Designing a minibinder for a PTS EIIB domain

How do you hold on to a surface that is part grease and part bare backbone? That was the problem posed by a site on a PTS EIIB type-2 domain-containing protein from Bacillota. Methionines and leucines offered nonpolar surface, while nearby loops presented polar groups that are costly to bury without a hydrogen-bonding partner.

The target sequence, possibly one domain of the full protein: MAKLDGKKILACCANGAGSSLMMELAIQKVTKRHNIKPAELTHCPISEGQSAAKNYDVVFCSKAFAANFENLGGNTVVIPLKNVMSDKEIEEGLQAAGLLD

The starting design, a helical minibinder of 92 residues: SLERTVRDLAAEQDRAWDALDGSRRSRRRVARAERRYGRALLRLLRRRGTESEFARAALAELREIERTPDPDRPDPAAIETFQFARAVLGLN

The predicted pose of the binder on its target:
């Protein structure tokens, strides 16, 4: 049973619905590759992400906005990405956080 | 070629962000790089076609960046839009 099964994943984006959906699709590619079945995979604007992030187990964002997620408290894992569309970088980030076991 | 121009401008954007140090010169370098890169991506996207929903969305986001008025304030949101446009265009 994968560590992320039943967990909530958030993608925080600065921009519009098209880019947010493509970022989600990149994350979904990785979760499917690893047979992970999250309870939720969704996106929100970066402006809402700071308050919403506490309700999620994993948050992906651009490194450019990583400071927005400092000092969240709780157990949320934040994975900043250099390229938010890169499924390879998403996979590497989950691996480095120990979330792909 | 336009593809080479896009590649060169992507590299300049990376260099400009790496060199950002709070000075007005470094901020202006990032802003210029953003504008030039966004324009090149927009031209390439239009040349290859904007028939898909993703392509139309990328076009709309690139146009929004063009309307950003402050040449002295780098816009980190543009990085995501450029990454989106590259993904739509099949560029790494």
């Amino acid at each position: 049973m994968a560590k992320l099964d039943g967990k909530k994943i958030l993608a925080c984006c600065a921009n519009g619905a098209g880019s947010s959906l493509m970022m989600e699709l990149a994350i979904q590619k990785v979760t499917k590759r690893h047979n992970i079945k999250p309870a939720e995979l969704t996106h929100c604007p970066i402006s809402e992400g700071q308050s919403a992030a506490k309700n999620y187990d994993v948050v992906f964002c651009s490194k450019a906005f990583a400071a927005n997620f400092e000092n969240l408290g709780g157990n949320t894992v934040v994975i900043p990405l250099k390229n938010v569309m890169s499924d390879k970088e998403i996979e590497e980030g989950l691996q480095a956080a120990g979330l792909l076991d | 070629s336009l593809e080479r121009t896009v590649r060169d401008l992507a590299a300049e954007q990376d260099r400009a962000w790496d060199a950002l140090d709070g000075s007005r010169r470094s901020r202006r370098r990032v802003a210029r790089a953003e504008r030039r890169y966004g324009r090149a991506l927009l031209r390439l996207l239009r040349r290859r076609g904007t028939e898909s929903e993703f392509a139309r969305a990328a076009l709309a986001e690139l146009r929004e960046i063009e309307r950003t008025p402050d040449p002295d304030r780098p816009d980190p949101a543009a990085i995501e839009t450029f990454q989106f446009a590259r993904a739509v265009l099949g560029l790494n």

The structures, and whether each change helped or hurt binding, were computed and never checked by experiment. Each trial made one or two substitutions in the running best, the most favored binder up to that point, and only improvements were carried forward.

Trial 1. E80→V replaced a glutamate on binder helix 4 that lay against the target's C13, A14 and S62 and hydrogen-bonded to the A14 backbone. With this substitution, recognition was predicted to deteriorate sharply. No reliable bound structure emerged. Valine's side chain cannot make that hydrogen bond, which may have mattered in the starting sequence.

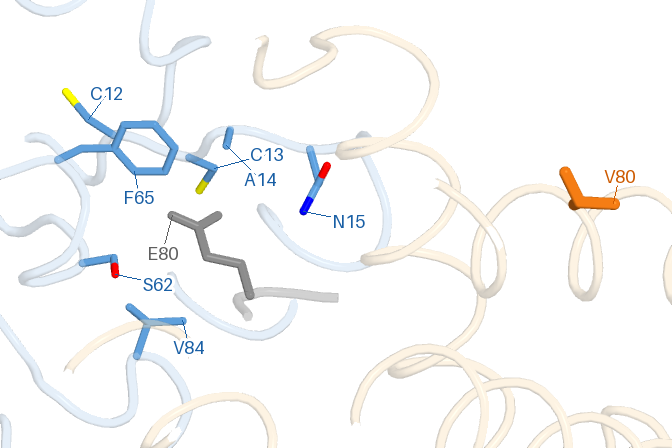
E80→V overlaid on the earlier design's pose near target C13, A14 and S62, with the old side chain gray, the new one orange and target residues blue. Throughout, dashed lines are the polar contacts of just the one model drawn; some don't hold up in repeat predictions, and the text doesn't count them.

Trial 2. E80→I changed the same glutamate, while Q83→N shortened a glutamine that touched the target's N83 and hydrogen-bonded to its K82 and V84 backbone. This form was predicted to grip far less tightly. Its placement was uncertain, and although both substitutions could have cost hydrogen bonds, their effects could not be separated.

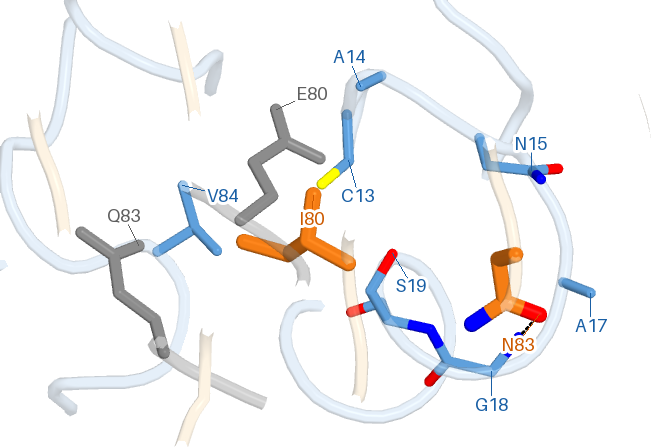
E80→I and Q83→N, with target residues including C13, A14 and V84.

Trial 3. V88→Y put an aromatic ring on helix 4 where valine had rested on the target's M22. Per the model, it probably impaired recognition. The binder could not be placed with confidence, so crowding by the larger side chain was only a guess.

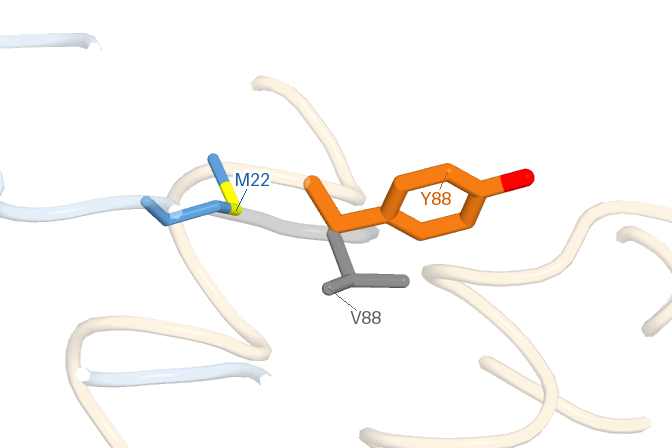
V88→Y beside the target's M22.

Trial 4. F54→H altered a helix 3 phenylalanine that covered the target's L21, M22 and L25. Predicted binding dropped. There was no dependable pose to inspect, but a smaller, more polar ring was plausibly a poorer match for that greasy patch.

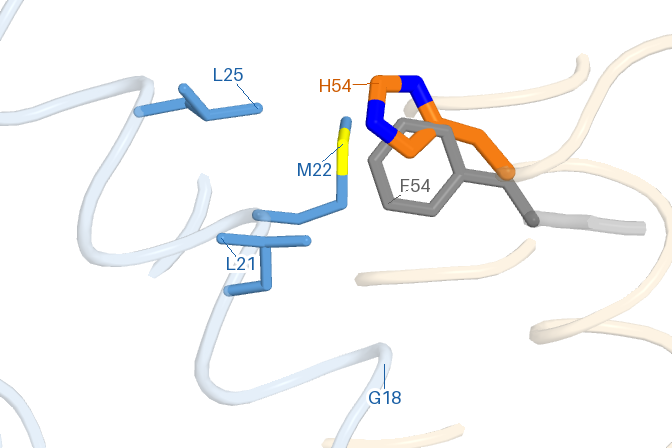
F54→H with the target's G18, L21, M22 and L25.

Trial 5. F84→W enlarged a helix 4 ring nestled against the target's G18, S19, M22 and M85. Honestly, the mutant looked like a big step backward in the prediction. Its binding mode was unresolved. Glycine and serine let a ring come close to the backbone, perhaps leaving no room for anything larger than phenylalanine.

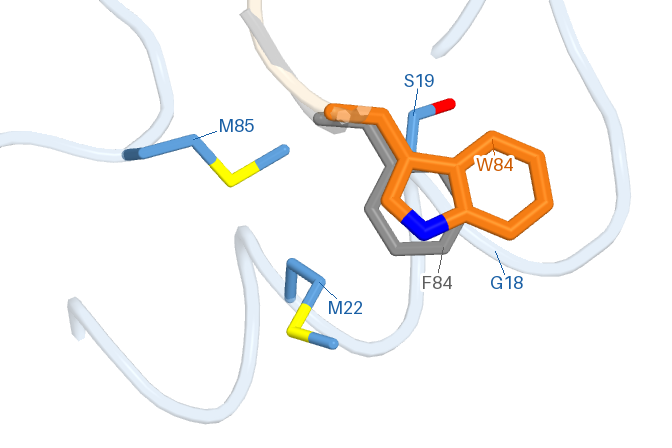
F84→W among the target's G18, S19, M22 and M85.

Trial 6. Y37→L replaced a helix 2 tyrosine that had no consistent contact with the target. With leucine there, recognition was expected to improve, and this became the running best. Leucine made no consistent contact either, so the interface did not explain the gain. An effect on the binder's own packing was one possibility.

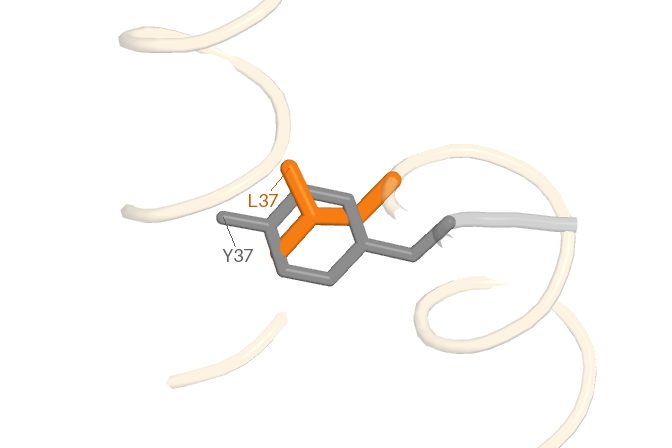
Y37→L, with no target residue near enough to draw.

Trial 7. E80→V, removing the glutamate bonded to the target's A14 backbone, was paired with N92→Y at the binder's tail, where asparagine grazed the target's N83, M85 and S86. This form was predicted to grip more tightly, and both substitutions joined Y37→L in the running best. V80 settled against the target's C13, A14, F65 and V84, and Y92 against its N83, although binder A77 lost a backbone hydrogen bond to target N15. Added packing may have outweighed the lost bonds. Since E80→V alone had fared badly, its acceptance here presumably depended on Y92, L37 or both.

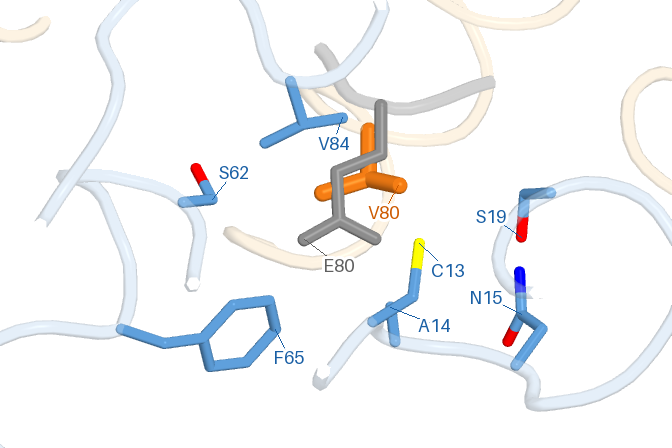
E80→V with target residues including C13, A14, F65 and V84.

Trial 8. Q83→N, now by itself, trimmed the glutamine that bridged the target's K82 and V84 backbone. According to the model, it probably impaired recognition severely. No trustworthy pose was found. Asparagine keeps the amide but is one methylene shorter, suggesting that reach mattered as well as chemistry.

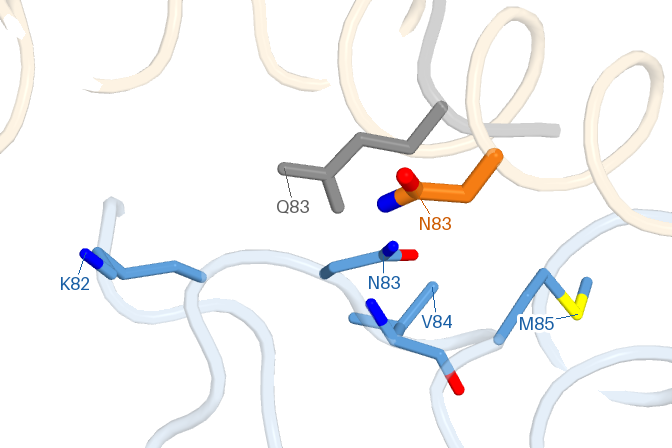
Q83→N beside the target's K82, N83, V84 and M85.

Trial 9. I79→M changed a helix 4 isoleucine that only brushed the target's S62 and A64. Computed binding fell steeply. The bound arrangement was uncertain, and such faint original contacts did not explain the loss. The branched isoleucine may have helped brace the binder itself.

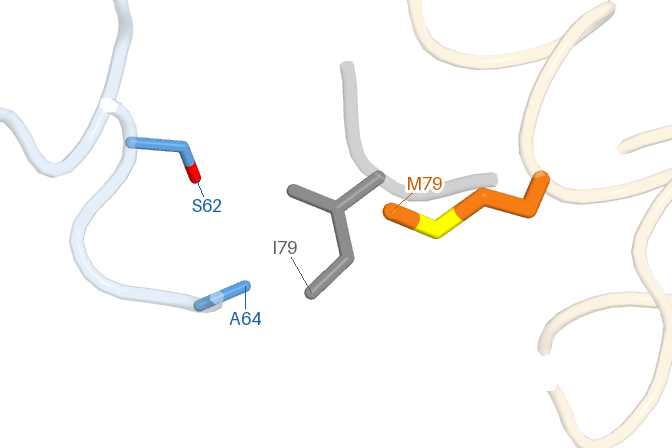
I79→M overlaid on the earlier design's pose near target S62 and A64.

Trial 10. Q13→F on helix 1 and R86→F on helix 4 replaced polar residues that made no lasting target contact. The double mutant looked like an improvement in the model and became the running best. Neither phenylalanine engaged the target steadily. They might have stabilized the helical bundle, but neither could be credited alone.

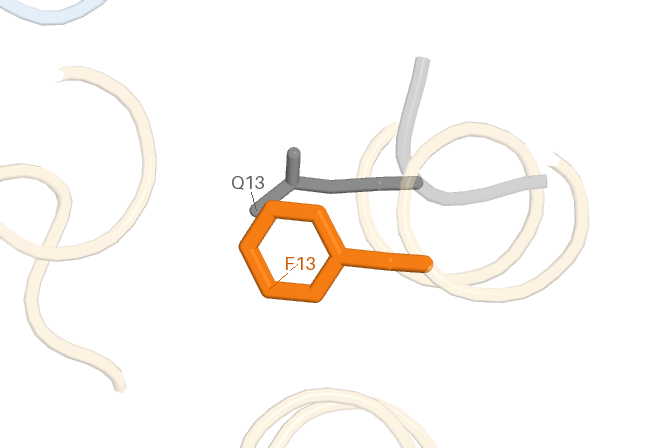
Q13→F, with no target residue within drawing distance.

Trial 11. E61→R reversed the charge of a helix 3 glutamate that touched the target's G16 and hydrogen-bonded to its S19, at both backbone and side chain. With arginine in place, recognition was predicted to deteriorate greatly. R61 merely skimmed target N15, while binder F54 gained contact with target G18. Backbone NH groups at the start of a helix, where S19 sat, often welcome a carboxylate, so arginine was probably a poor partner.

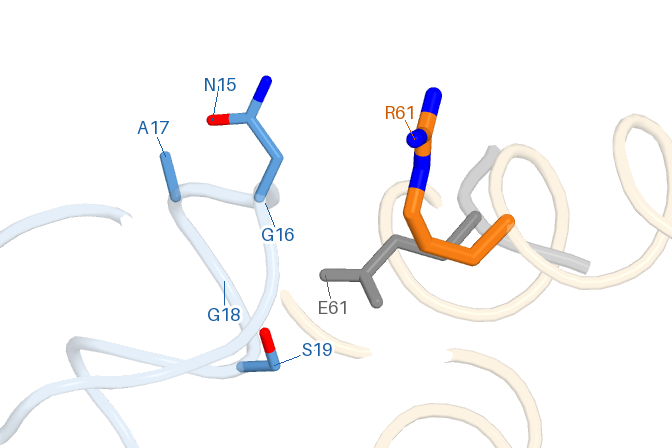
E61→R with the target's N15 through S19.

Trial 12. F54→L shrank the side chain covering the target's L21, M22 and L25, and V80→E restored glutamate where valine by now touched just the target's A14. The modelled grip was much looser. E80 recovered its original contacts, and binder A77 and T81 hydrogen-bonded to target N15. However, L54 reached only target M22, which binder V88 no longer touched. The regained polar bonds apparently could not offset the thinner nonpolar cover, though neither substitution was isolated.

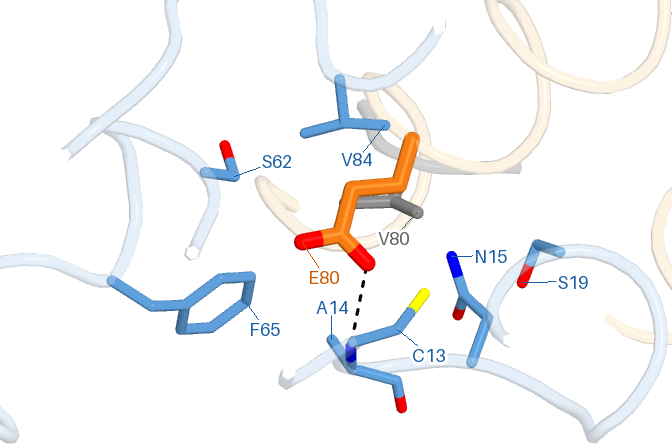
V80→E with target residues including C13, A14, N15 and S62.

Trial 13. Q83→I put a branched hydrocarbon in place of the amide bonded to the target's K82 and V84 backbone. Per the model, recognition probably suffered badly. No convincing complex emerged. Isoleucine's side chain cannot hydrogen-bond, so this result, like that for asparagine, pointed to a need for a polar group at glutamine's length.

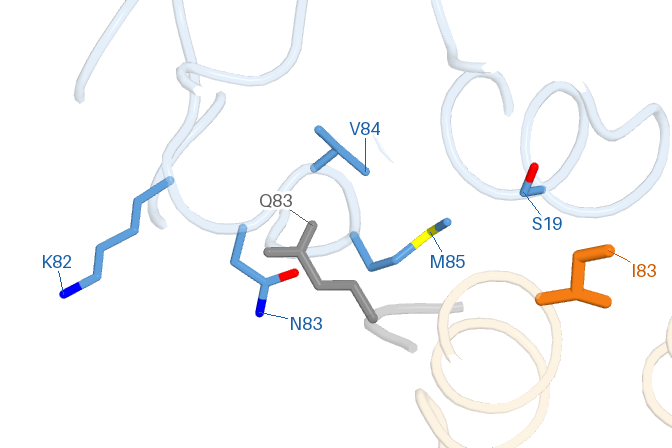
Q83→I overlaid on the earlier design's pose near target K82, N83, V84 and M85.

Trial 14. V80→L lengthened the side chain resting on the target's A14. Predicted binding dropped sharply. Leucine touched more of the target, reaching C13, A14, S62, F65 and V84, but binder E61 lost its bond to the target's S19 backbone. The added bulk may have nudged the binder out of position, trading a valuable hydrogen bond for less useful contact.

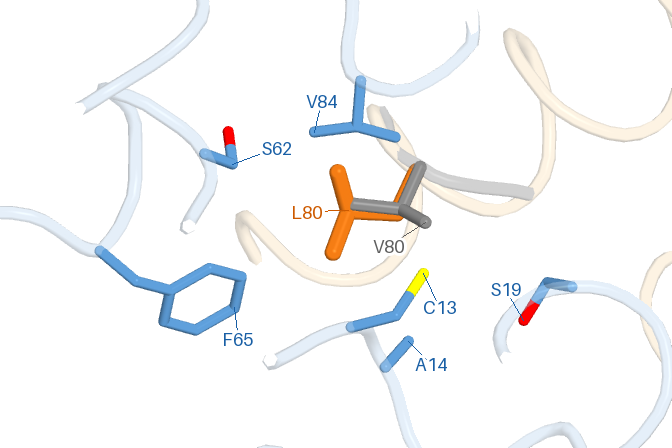
V80→L with target residues including C13, A14, S19, F65 and V84.

Trial 15. A77→S and F84→Y each added a hydroxyl to helix 4. The alanine had lightly touched the target's A14, N15 and F65, and the phenylalanine sat against its G18, S19, M22 and M85. Frankly, the computed result looked like a long step backward. Y84 kept those neighbors, the S77 backbone bonded to target N15, and binder A87 and Y92 gained contact with target M22 and M85, respectively. Yet binder E61 lost its hydrogen bonds to target S19. That loss was a likely cause, though it could not be pinned on either substitution.

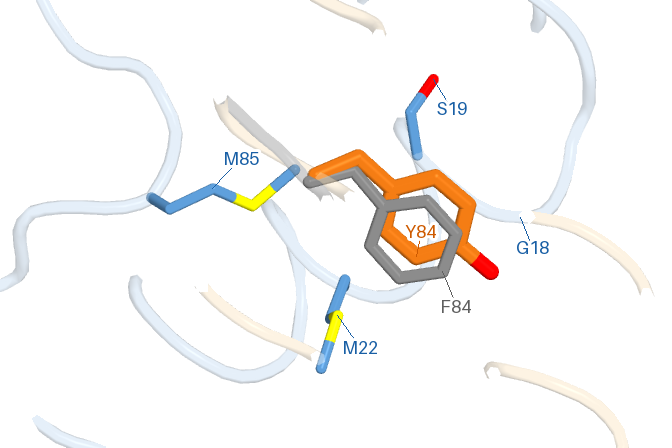
F84→Y among the target's G18, S19, M22 and M85.

Trial 16. F54→L removed the ring lying over the target's L21, M22 and L25, while P76→I replaced a helix 4 proline that leaned on the target's F65. With both made, recognition was expected to deteriorate. I76 reached target A64 as well as F65, but L54 had no stable target contact, and binder A87 took over from V88 against target M22. Uncovering the nonpolar patch may have outweighed any gain, although the proline change could also have contributed.

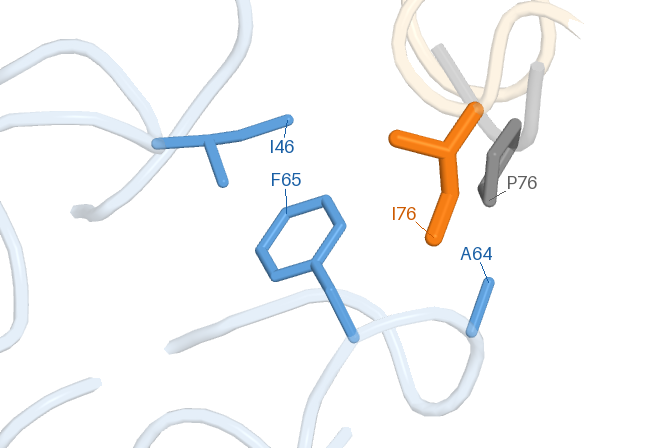
P76→I near the target's I46, A64 and F65.

Trial 17. E61→D shortened the carboxylate side chain bonded to the target's S19, and Q83→F removed the amide bonded to its K82 and V84 backbone. This form was predicted to hold on far less tightly. No pose could be trusted. Aspartate may have fallen short, and phenylalanine could not replace the amide's bonds, so either or both might have been responsible.

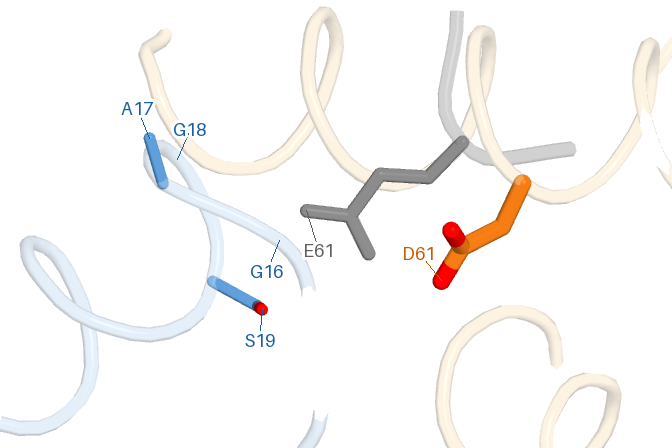
E61→D overlaid on the earlier design's pose near target G16, A17, G18 and S19.

Trial 18. A87→W placed a bulky ring on helix 4 where alanine met the target's M85. By the model's account, it probably impaired recognition greatly. W87 touched both M22 and M85 on the target, but binder V88 lost contact with target M22, and binder F54 with target L25. Tryptophan seemed to act as a wedge.

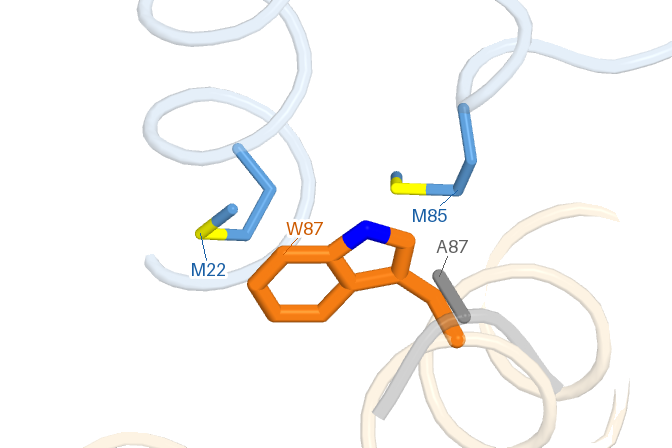
A87→W beside the target's M22 and M85.

The best design overall came from trial 10 and carried Q13→F, Y37→L, E80→V, R86→F and N92→Y. It was predicted to be a far better binder than the start, with a confidently modelled interface.

Its sequence: SLERTVRDLAAEFDRAWDALDGSRRSRRRVARAERRLGRALLRLLRRRGTESEFARAALAELREIERTPDPDRPDPAAIVTFQFAFAVLGLY

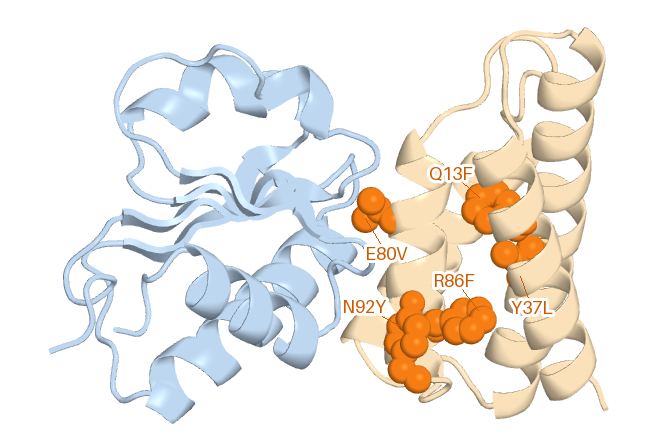
The final complex, with the target pale blue, the binder pale orange and side chains that differ from the start shown as orange spheres.

So what did this target want? The predictions favored two polar anchors on the binder: E61 for the target's S19, and Q83 for its K82 and V84 backbone. Beside them, they favored binder F54 over the target's L21, M22 and L25, and binder F84 against its G18, S19, M22 and M85. Compact side chains at binder P76, V80, A87 and V88 completed the fit, with valine at 80 favored only in designs that also had L37 and Y92, the latter touching and hydrogen-bonding to target N83. Positions with little or no contact counted too, with the model preferring binder L37, I79 and the F13 and F86 pair.

The predictions argued against shortening the anchors or changing their chemistry, replacing either interface phenylalanine, and adding bulk at binder positions 80, 87 or 88. Extra contact was not rewarded when it came at the expense of an anchor's hydrogen bonds or the cover over the target's nonpolar patch.